The target is a bacterial SUI1 domain-containing protein: MSDRPVYSTDPDWGKPGTPRQPEPVRLCFARGAKGSGVTRMERLVMHPTHKDRMLSALKKHLGCGGTLKDGSFEFQGDHRDKLEKYLLGQGYKVRRVGG

The starting antibody Fv (each chain numbered sequentially; H: marks heavy-chain residues, L: light-chain residues, and target residues have no prefix): VH: EVQLVESGGGLVQPGGSLRLSCAASGFTISKYNMNWVRQAPGKGLEWVGEIERMLGVDTTHYAESVKGRFTISRDDSKNSLYLQMNSLKTEDTAVYYCARMPSPFIPPRSKDDREDPWGQGTTVTVSS VL: DIVMTQTPLSLSVTPGQPASISCKSSQSFTYEDDAGIMNWVLQKPGQSPQRLIYEVSKRQSGVPDRFSGSGSGTDFTLKISRVEAEDVGVYYCMQNLPNATFGQGTKLEIK

A model of the two together, with the target as the first chain:
Amino acid sequence: MSDRPVYSTDPDWGKPGTPRQPEPVRLCFARGAKGSGVTRMERLVMHPTHKDRMLSALKKHLGCGGTLKDGSFEFQGDHRDKLEKYLLGQGYKVRRVGG
Amino acid sequence: EVQLVESGGGLVQPGGSLRLSCAASGFTISKYNMNWVRQAPGKGLEWVGEIERMLGVDTTHYAESVKGRFTISRDDSKNSLYLQMNSLKTEDTAVYYCARMPSPFIPPRSKDDREDPWGQGTTVTVSS
Amino acid sequence: DIVMTQTPLSLSVTPGQPASISCKSSQSFTYEDDAGIMNWVLQKPGQSPQRLIYEVSKRQSGVPDRFSGSGSGTDFTLKISRVEAEDVGVYYCMQNLPNATFGQGTKLEIK
């Protein structure tokens, strides 16, 4: 069994810090004509190269087209349920908006 | 206790091959961005490559100096990381370290009282 | 690729005196949360590297409070308020954006 104390000696300890992901990841679905539409995933704070890697993996996982526009993800179709499940499983907070 | 232990280093001739292993304990290797870093005699640290997992798929990236010759893999059942080195050159002579880094695809913690460990290193000498 | 440039490359310090090491990146970090991935790594003589500072200014558990990190944009600094004999070694700045890159190292010696 472990009896070692667990400490963090962050130089800024005792002060509220801004988390690296300060806002929930935002999911919305923008409807198009005849049941088409795009799912947007916004507010994810991540280096652009890592976003490109995530986009590639998610497109394969969702089986759809997708792109990055102004730092936000777009996926063809309504994928809010799958994306929310993935993000929550990774430990992100998620907020669905719009409609 | 979180640990990484490298093995498999040795003397090899140019053009030869060698496989390094890195055994992890105290954490689940598949949850982290695992890296190989090397240090030539008397020189600084040089990144070799990484392996990361997203949506059940491992993806690797390599320094230009080793691309096409080195392959990183891991075995979840043995909680181990590997570096397959082919077509070795004298310039590949170095101590090779494995190192754990957080995944860029999960949210960061506000505090982290765990070290991201480095192994003790294993020496590869490429010489005639 | 991001190039990390450290100054000085060698530093000789009298015990008890402060030390300061600068690290400049070739690119400015425009994503504030990713900019917190600046790390400082120490390699003591005959030992493997160990991380001292992560996310610019956060100390690893067990690192004495005489070590502090700071910086933003392209300019980052590691300071040691009072150098002790155990602090000898080579200090590297490092970032993982998108892949790990290291500065050249700064060798700290005791006068």
């Amino acid at each position: 069994m472990s009896d070692r104390p667990v400490y963090s000696t962050d130089p800024d300890w005792g002060k509220p810090g801004t988390p690296r992901q300060p806002e929930p990841v935002r999911l919305c679905f923008a409807r198009g004509a005849k049941g088409s539409g795009v799912t947007r995933m916004e507010r994810l704070v991540m280096h652009p190269t890592h976003k490109d890697r995530m986009l590639s993996a998610l497109k394969k996982h969702l089986g759809c087209g997708g792109t990055l526009k102004d730092g936000s993800f777009e996926f063809q179709g309504d994928h809010r349920d799958k994306l929310e499940k993935y993000l929550l499983g990774q430990g992100y907070k998620v907020r669905r908006v719009g409609g | 206790e979180v640990q990484l232990v490298e093995s498999g280093g040795g003397l090899v001739q140019p053009g030869g091959s060698l496989r390094l292993s890195c055994a992890a304990s105290g954490f689940t290797i598949s949850k982290y961005n695992m890296n190989w870093v090397r240090q030539a005699p008397g020189k600084g640290l040089e990144w070799v490559g990484e392996i990361e997992r997203m949506l059940g798929v491992d993806t690797t990236h390599y320094a230009e100096s080793v691309k096409g010759r080195f392959t990183i893999s891991r075995d979840d059942s043995k909680n181990s990381l590997y570096l397959q080195m082919n077509s070795l050159k004298t310039e590949d002579t170095a101590v090779y370290y494995c190192a754990r880094m957080p995944s860029p695809f999960i949210p960061p913690r506000s505090k982290d009282d765990r070290e991201d460990p480095w192994g003790q290193g294993t020496t590869v000498t490429v010489s005639s | 690729d991001i190039v990390m440039t450290q100054t000085p490359l060698s530093l000789s310090v009298t015990p008890g005196q402060p030390a300061s090491i600068s690290c400049k990146s070739s690119q400015s970090f425009t994503y504030e949360d990713d900019a917190g991935i600046m790390n400082w790594v120490l390699q003591k003589p005959g030992q493997s590297p160990q991380r001292l500072i992560y996310e610019v200014s956060k100390r690893q558990s067990g690192v004495p409070d005489r070590f502090s990190g700071s910086g933003s944009g392209t300019d980052f600094t590691l300071k040691i308020s009072r150098v002790e004999a155990e602090d000898v070694g080579v200090y590297y700045c490092m970032q993982n954006l998108p892949n790990a890159t290291f500065g050249q190292g700064t060798k700290l010696e005791i006068k």

Nothing here has been measured: every structure and every effect on binding is a computed prediction.

In the starting design, H:Glu50 forms a salt bridge with target Arg53, L:Asp33 rests against Arg20, and L:Ser57 has no lasting contact. Is H:E50Q/L:D33E/L:S57H harmful or helpful to the complex?

Prediction: Harmful, so the start remains the working design. The binder shifts, L:Glu33 touches Arg20 and Val45, and L:His57 meets Trp13, but H:Gln50 only grazes Arg53. Losing the salt bridge is a plausible cost, as is repulsion from L:Lys58, now near Arg20.

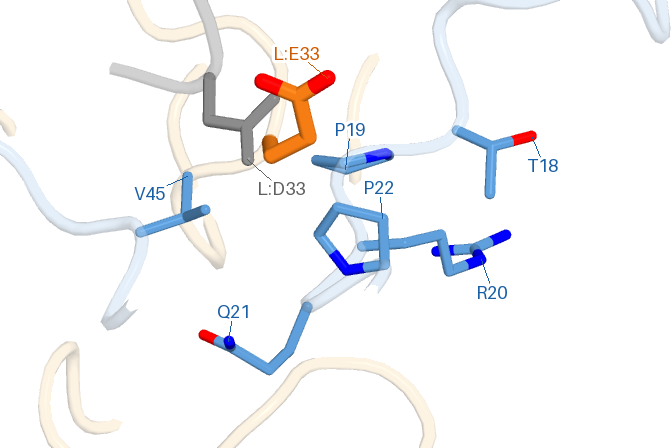
The L:D33E swap near target Arg20 and Val45, with the old side chain gray, the new one orange and target residues blue. Only one of the repeated predictions is pictured each time, with dashes for its possible hydrogen bonds; the description keeps to bonds found in a majority of the models.

H:Pro107, in CDR-H3, lies against target Gly91 and Tyr92. Is H:P107I expected to be affinity-enhancing or affinity-reducing?

Prediction: Expected to be strongly enhancing, and this becomes the working design. In a shifted pose, H:Ile107 keeps both contacts, takes over from H:Pro108 against Arg20, and forms a backbone-to-backbone hydrogen bond with Gln90. H:Ile106 gains a backbone hydrogen bond to Arg20. Isoleucine has both the backbone NH that proline lacks and a larger nonpolar side chain, which together probably seat the loop better.

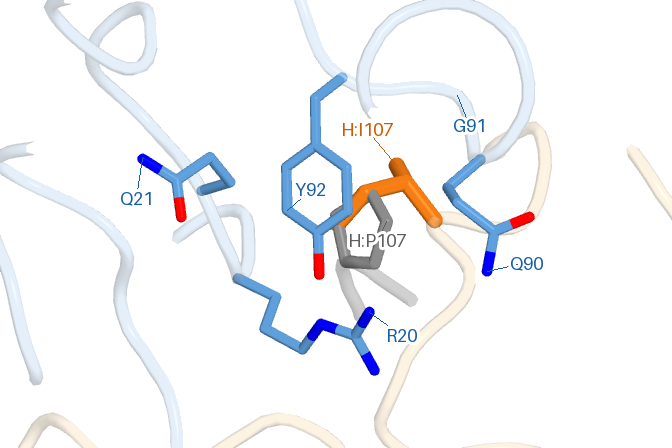
H:P107I with target Arg20, Gln90, Gly91 and Tyr92.

H:Phe105 nestles among target Met46, His50 and Met54, with backbone hydrogen bonds to Gln90 and Tyr92. L:Tyr31 touches Tyr7, Trp13 and Gly14, while L:Asp33 now has no regular partner. Does H:F105W/L:Y31W/L:D33N lose or gain affinity relative to the working design?

Prediction: It loses a great deal of modelled affinity and is dropped. H:Trp105 adds contact with Arg53 but loses the Gln90 bond. As the binder moves, L:Trp31 lands on Val45, Met46 and Pro48, and L:Asn33 meets Arg20. The larger rings may force a poorer fit, though no single swap can be blamed.

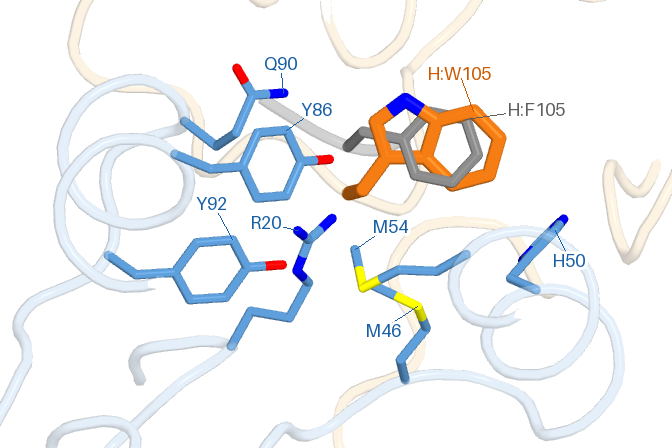
H:F105W among target Met46, His50, Met54, Gln90 and Tyr92.

H:Asp116 and L:Thr30 make no consistent contact, and L:Glu32 only brushes target Trp13. Does H:D116M/L:T30D/L:E32K enhance binding?

Prediction: No, computed binding is about the same, and the working design stays. None of the new residues engages the target, which may explain the tolerance. The pose changes, pairing H:Glu52 with Arg53 and bonding H:Arg109 to the Gly89 backbone, without net benefit.

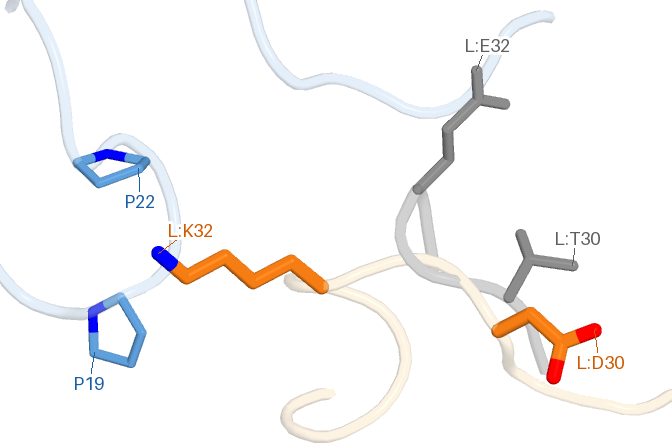
L:T30D/L:E32K near target Pro19 and Pro22, with the old binder laid onto the new pose.

H:Leu55 sits against the target's helical residues Ala57, Leu58, His61 and Tyr86. H:Ile107 engages Arg20 and Gln90 through Tyr92, and L:Ala35 skims Arg20. Should H:L55V/H:I107P/L:A35D go into the affinity-maturation round?

Prediction: No; it is expected to undermine binding severely. H:Val55 keeps all four partners, and salt bridges form from L:Asp35 to Arg20 and from H:Glu52 to Arg53. However, H:Pro107 loses Arg20 and the Gln90 bond, and hydrogen bonds elsewhere to Arg20, His50 and Arg53 disappear. Undoing the earlier isoleucine gain is the likeliest cause.

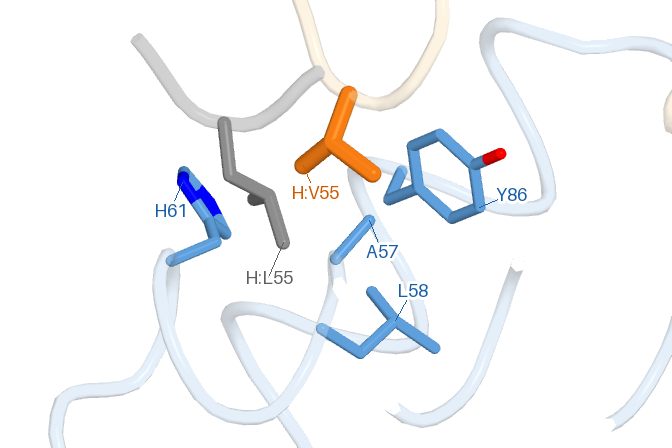
H:L55V against target Ala57, Leu58, His61 and Tyr86.

H:Met54, in CDR-H2, leans on the target's own Met54 and on Ala57. Is H:M54W harmful or helpful to the complex?

Prediction: Very harmful, and the swap is discarded. H:Trp54 keeps only target Met54, while H:Phe105 loses its His50 contact and its bond to Tyr92. A rigid indole is probably too bulky for this spot on the helix, and disturbs the neighboring loop as well.

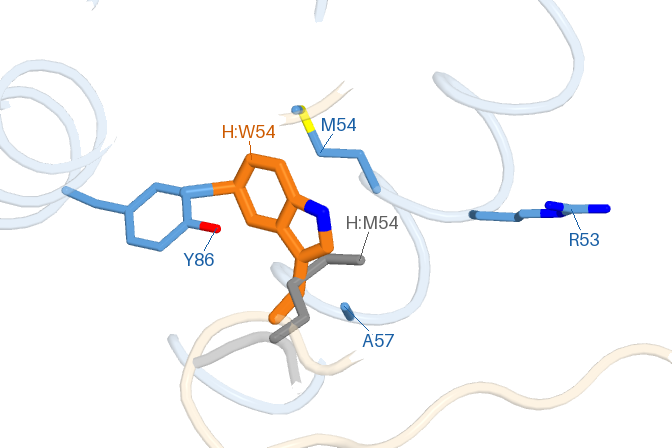
H:M54W beside target Arg53, Met54, Ala57 and Tyr86.

H:Leu55 covers the helical patch around target Leu58, and H:Ile106 has a backbone hydrogen bond to Arg20. L:Pro98 touches Thr49 and His50, with a backbone bond to the latter. Is H:L55G/H:I106R/L:P98I expected to enhance or reduce affinity?

Prediction: Expected to do neither, so it is not kept. H:Gly55 trades its packing for a backbone bond to target His61, H:Arg106 trades the Arg20 bond for contact with Gln90, and L:Ile98 lies against His47 and Thr49. In the altered pose, H:Val57 reaches target Lys60 and His61 and L:Leu97 bonds to His50, perhaps making up for the losses.

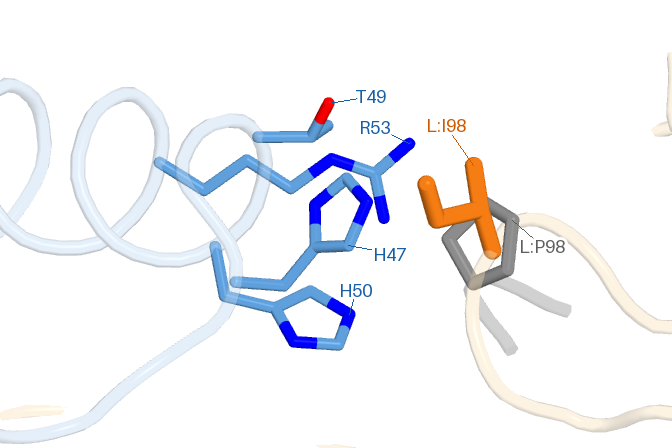
L:P98I with target His47, Thr49, His50 and Arg53.

H:Ser110, in CDR-H3, has no stable contact with the target. Does H:S110T lose or gain affinity?

Prediction: Neither gain nor loss is computed, and the working design stands. Although the pose moves, threonine also finds no partner, so its extra methyl group probably has little to act on.

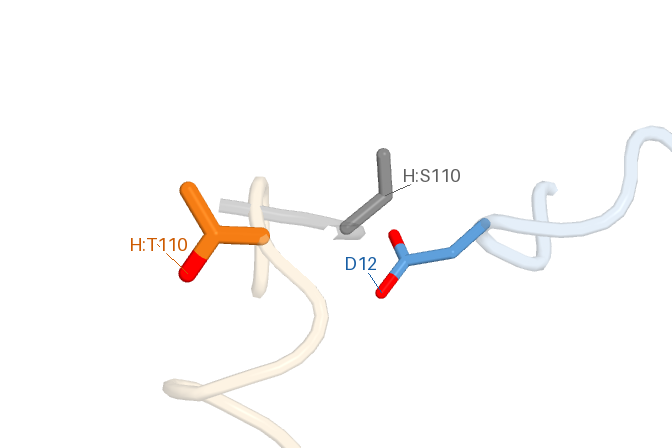
H:S110T shown with target Asp12.

L:Asp34, in CDR-L1, has no persistent partner in the working design. Does L:D34L enhance binding?

Prediction: No, modelled binding is essentially unaltered, and aspartate stays. L:Leu34 meets target Trp13 and Arg20, L:Tyr31 gains Thr18 and Pro19, and H:Glu52 pairs with Arg53. Meanwhile, L:Pro98 lets go of His50 and L:Asn99 loses its hydrogen bond to Arg53. Gains at one light-chain loop seem to be offset at another.

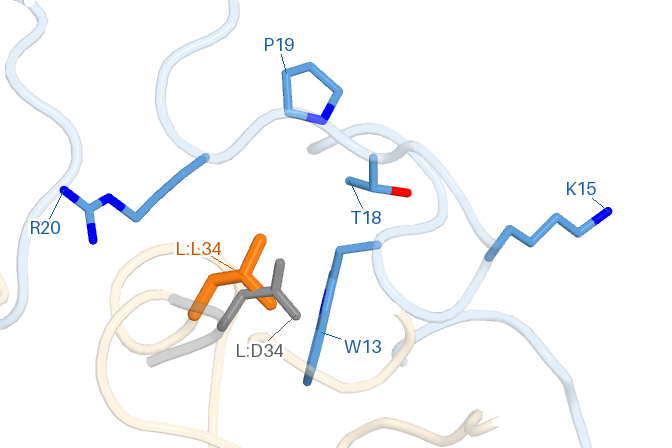
L:D34L near target Trp13, Thr18, Pro19 and Arg20.

H:Leu55 contacts target Ala57, Leu58, His61 and Tyr86, whereas L:Glu32 and L:Ala35 scarcely reach Trp13 and Arg20, respectively. Should H:L55I/L:E32Q/L:A35R go into the affinity-maturation round?

Prediction: Optional; predicted binding seems unaffected, and it is left out. H:Ile55 covers the same patch, as suits a similar aliphatic residue. L:Gln32 touches Trp13 and Thr18, and L:Tyr31 gains His47 and Pro48. L:Arg35 lies against Arg20, where like charges may cancel the benefit of added contact.

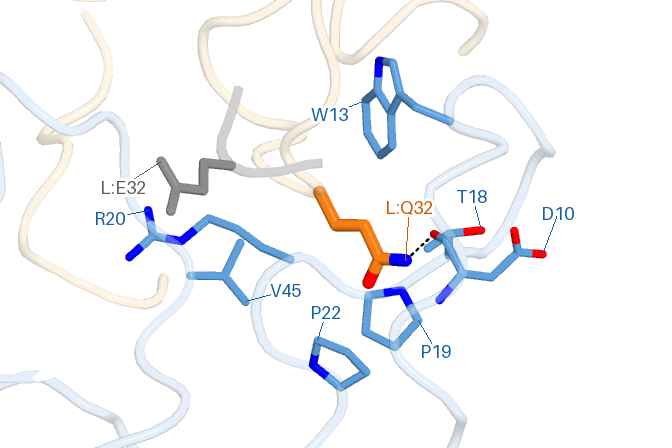
L:E32Q near target Trp13, Thr18 and Arg20, with the old binder laid onto the new pose.

H:Pro104 touches target His50 and has a backbone bond to Arg20. H:Ile107 lies against Arg20, Gly91 and Tyr92 and bonds to Gln90, while L:Tyr31 meets Tyr7, Trp13 and Gly14. Is H:P104F/H:I107A/L:Y31F harmful or helpful to the complex?

Prediction: Very harmful, so the working design is unchanged. H:Phe104 keeps only His50, L:Phe31 disengages, and H:Ala107 keeps every partner except Arg20, which H:Pro108 now touches. Backbone bonds from H:Phe105 to Tyr92 and from H:Ile106 to Arg20 also go. A looser hold on Arg20 may be the cause, though the swaps cannot be separated. The surviving Gln90 bond is not enough to protect this variant.

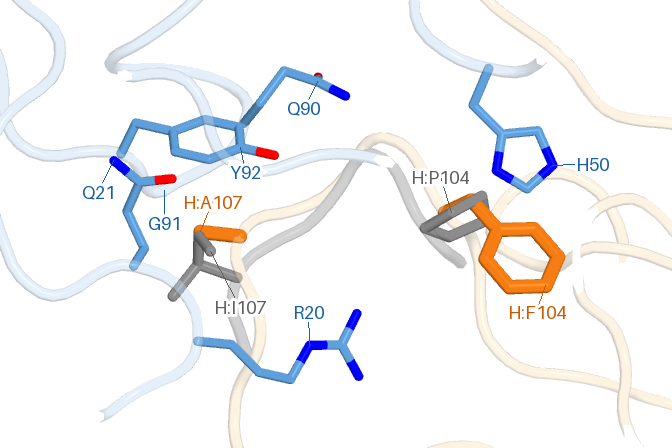
H:P104F/H:I107A with target Arg20, His50, Gln90, Gly91 and Tyr92.

H:Met54 rests on target Met54 and Ala57. Is H:M54I expected to be affinity-enhancing or affinity-reducing?

Prediction: Expected to be neither, and methionine is retained. The binder resettles with H:Ile54 against Arg53 and Ala57, gaining the salt bridge from H:Glu52 to Arg53 and losing the bond from H:Phe105 to Tyr92. Tryptophan loses that bond too, so its penalty more likely reflects bulk and lost packing.

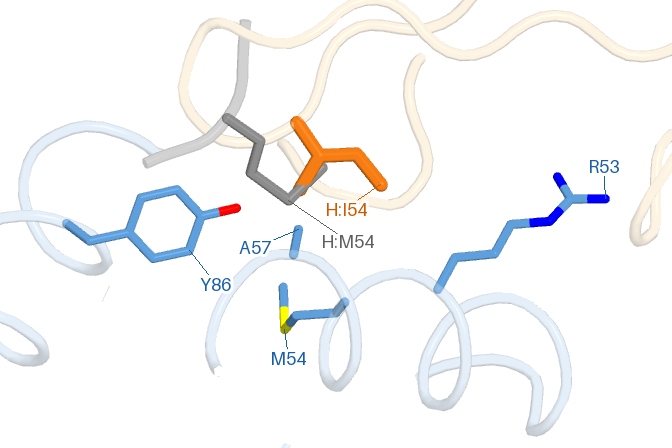
H:M54I beside target Arg53, Met54, Ala57 and Tyr86.

H:Leu55 occupies its helical patch, H:Ile106 has its backbone bond to target Arg20, and L:Tyr31 contacts Tyr7, Trp13 and Gly14. Does H:L55V/H:I106R/L:Y31D lose or gain affinity?

Prediction: Neither gain nor loss is expected, and it is set aside. In a shifted pose, the shorter H:Val55 misses Leu58, H:Arg106 keeps the Arg20 bond and adds Gln90, and L:Asp31 has no firm contact. The tyrosine's contacts thus appear dispensable, unless the other swaps mask their loss.

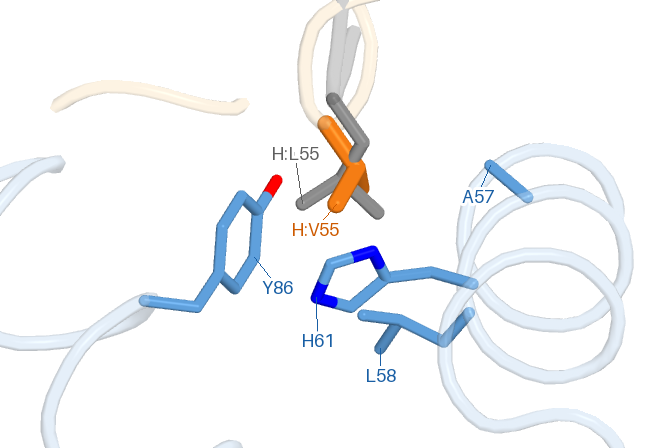
H:L55V facing target Ala57, Leu58, His61 and Tyr86.

H:Ser103 and H:Ile106 both make backbone hydrogen bonds to target Arg20, and L:Asp34 is unengaged. Does H:S103N/H:I106R/L:D34I enhance binding?

Prediction: No, computed binding hardly changes, and the working design stays. Both bonds survive, presumably because they do not require a particular side chain. H:Arg106 adds Gln90, L:Ile34 meets Trp13 and Arg20, and L:Tyr31 and H:Glu52 gain contacts. As with L:D34L, CDR-L3 loses hydrogen bonds to His50 and Arg53, possibly evening the balance.

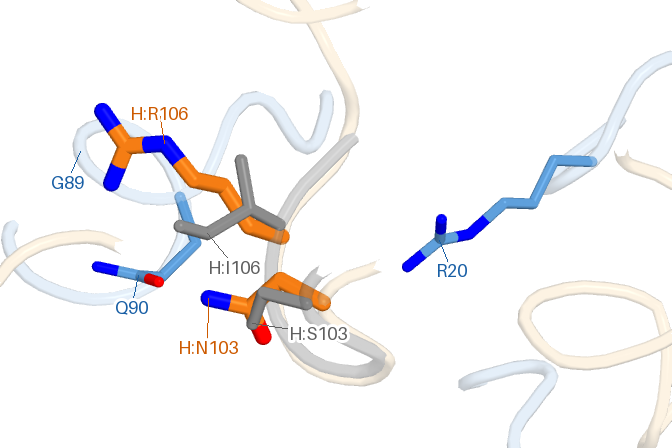
H:S103N/H:I106R with target Arg20, Gly89 and Gln90.

H:Ile106 has a backbone bond to target Arg20, H:Arg114 lacks a regular partner, and L:Pro98 touches Thr49 and bonds to His50. Should H:I106R/H:R114Y/L:P98I go into the affinity-maturation round?

Prediction: Yes; it seems to boost predicted binding and becomes the working design. H:Arg106 keeps the Arg20 bond and lies along Gln90, while L:Ile98 spans His47, Thr49 and His50. H:Arg109 bonds to the Leu88 backbone and L:Leu97 gains a backbone bond to His50, though L:Asn99 loses Arg53. Broader packing may explain the gain, and H:L55G may have cancelled it when H:I106R/L:P98I appeared earlier. H:Tyr114 makes no lasting contact, but an indirect contribution cannot be excluded.

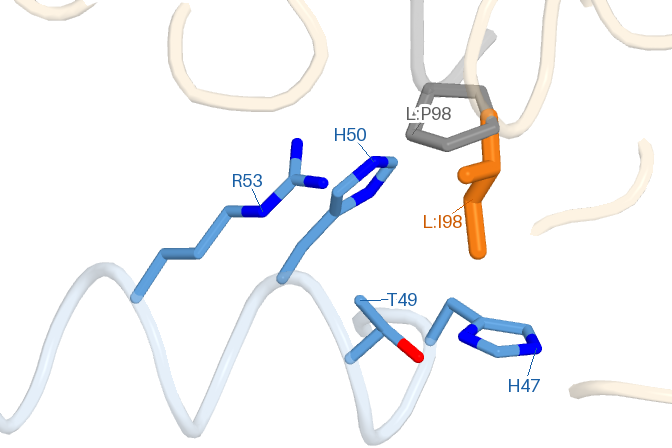
L:P98I against target His47, Thr49, His50 and Arg53.

The best design overall carries H:I106R/H:P107I/H:R114Y/L:P98I and is predicted to bind far better than the start, with a confidently modelled interface: VH: EVQLVESGGGLVQPGGSLRLSCAASGFTISKYNMNWVRQAPGKGLEWVGEIERMLGVDTTHYAESVKGRFTISRDDSKNSLYLQMNSLKTEDTAVYYCARMPSPFRIPRSKDDYEDPWGQGTTVTVSS VL: DIVMTQTPLSLSVTPGQPASISCKSSQSFTYEDDAGIMNWVLQKPGQSPQRLIYEVSKRQSGVPDRFSGSGSGTDFTLKISRVEAEDVGVYYCMQNLINATFGQGTKLEIK

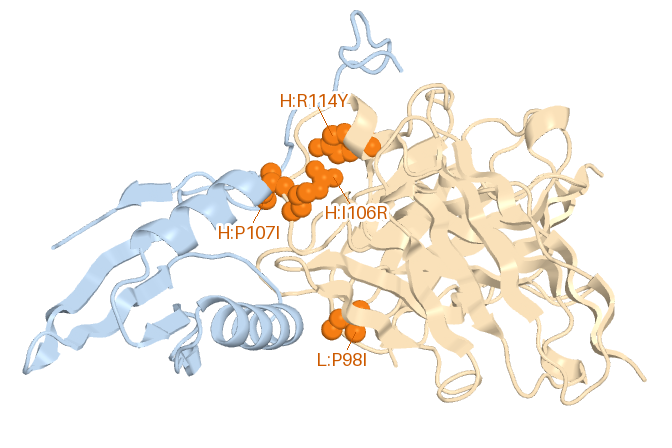
The whole final complex, with the target pale blue, the binder pale orange and side chains that differ from the start as orange spheres.

Against this target, the predictions favor a CDR-H3 that holds Arg20 and the Gln90 to Tyr92 stretch through backbone hydrogen bonds. The clearest preference is for isoleucine at H:107, which offers both a free backbone NH and a nonpolar side chain that reaches Arg20. Nearby, H:Phe105 supplies an aromatic ring for Met46, His50 and Met54. Arginine at H:106 and isoleucine at L:98 widen the contact, but are favored only as a set with H:Tyr114.

On the target's helices, the predictions favor medium-sized nonpolar residues: methionine or isoleucine at H:54, and leucine or something similar at the more tolerant H:55. An acidic H:50 opposite Arg53 appears worth keeping. They argue against tryptophan at H:54 and proline at H:107. Less certainly, because these come with other swaps, they also disfavor alanine at H:107 and larger rings at H:104 or H:105. Extra CDR-L1 contacts or an additional salt bridge to Arg53 bring no predicted gain in the variants that make them.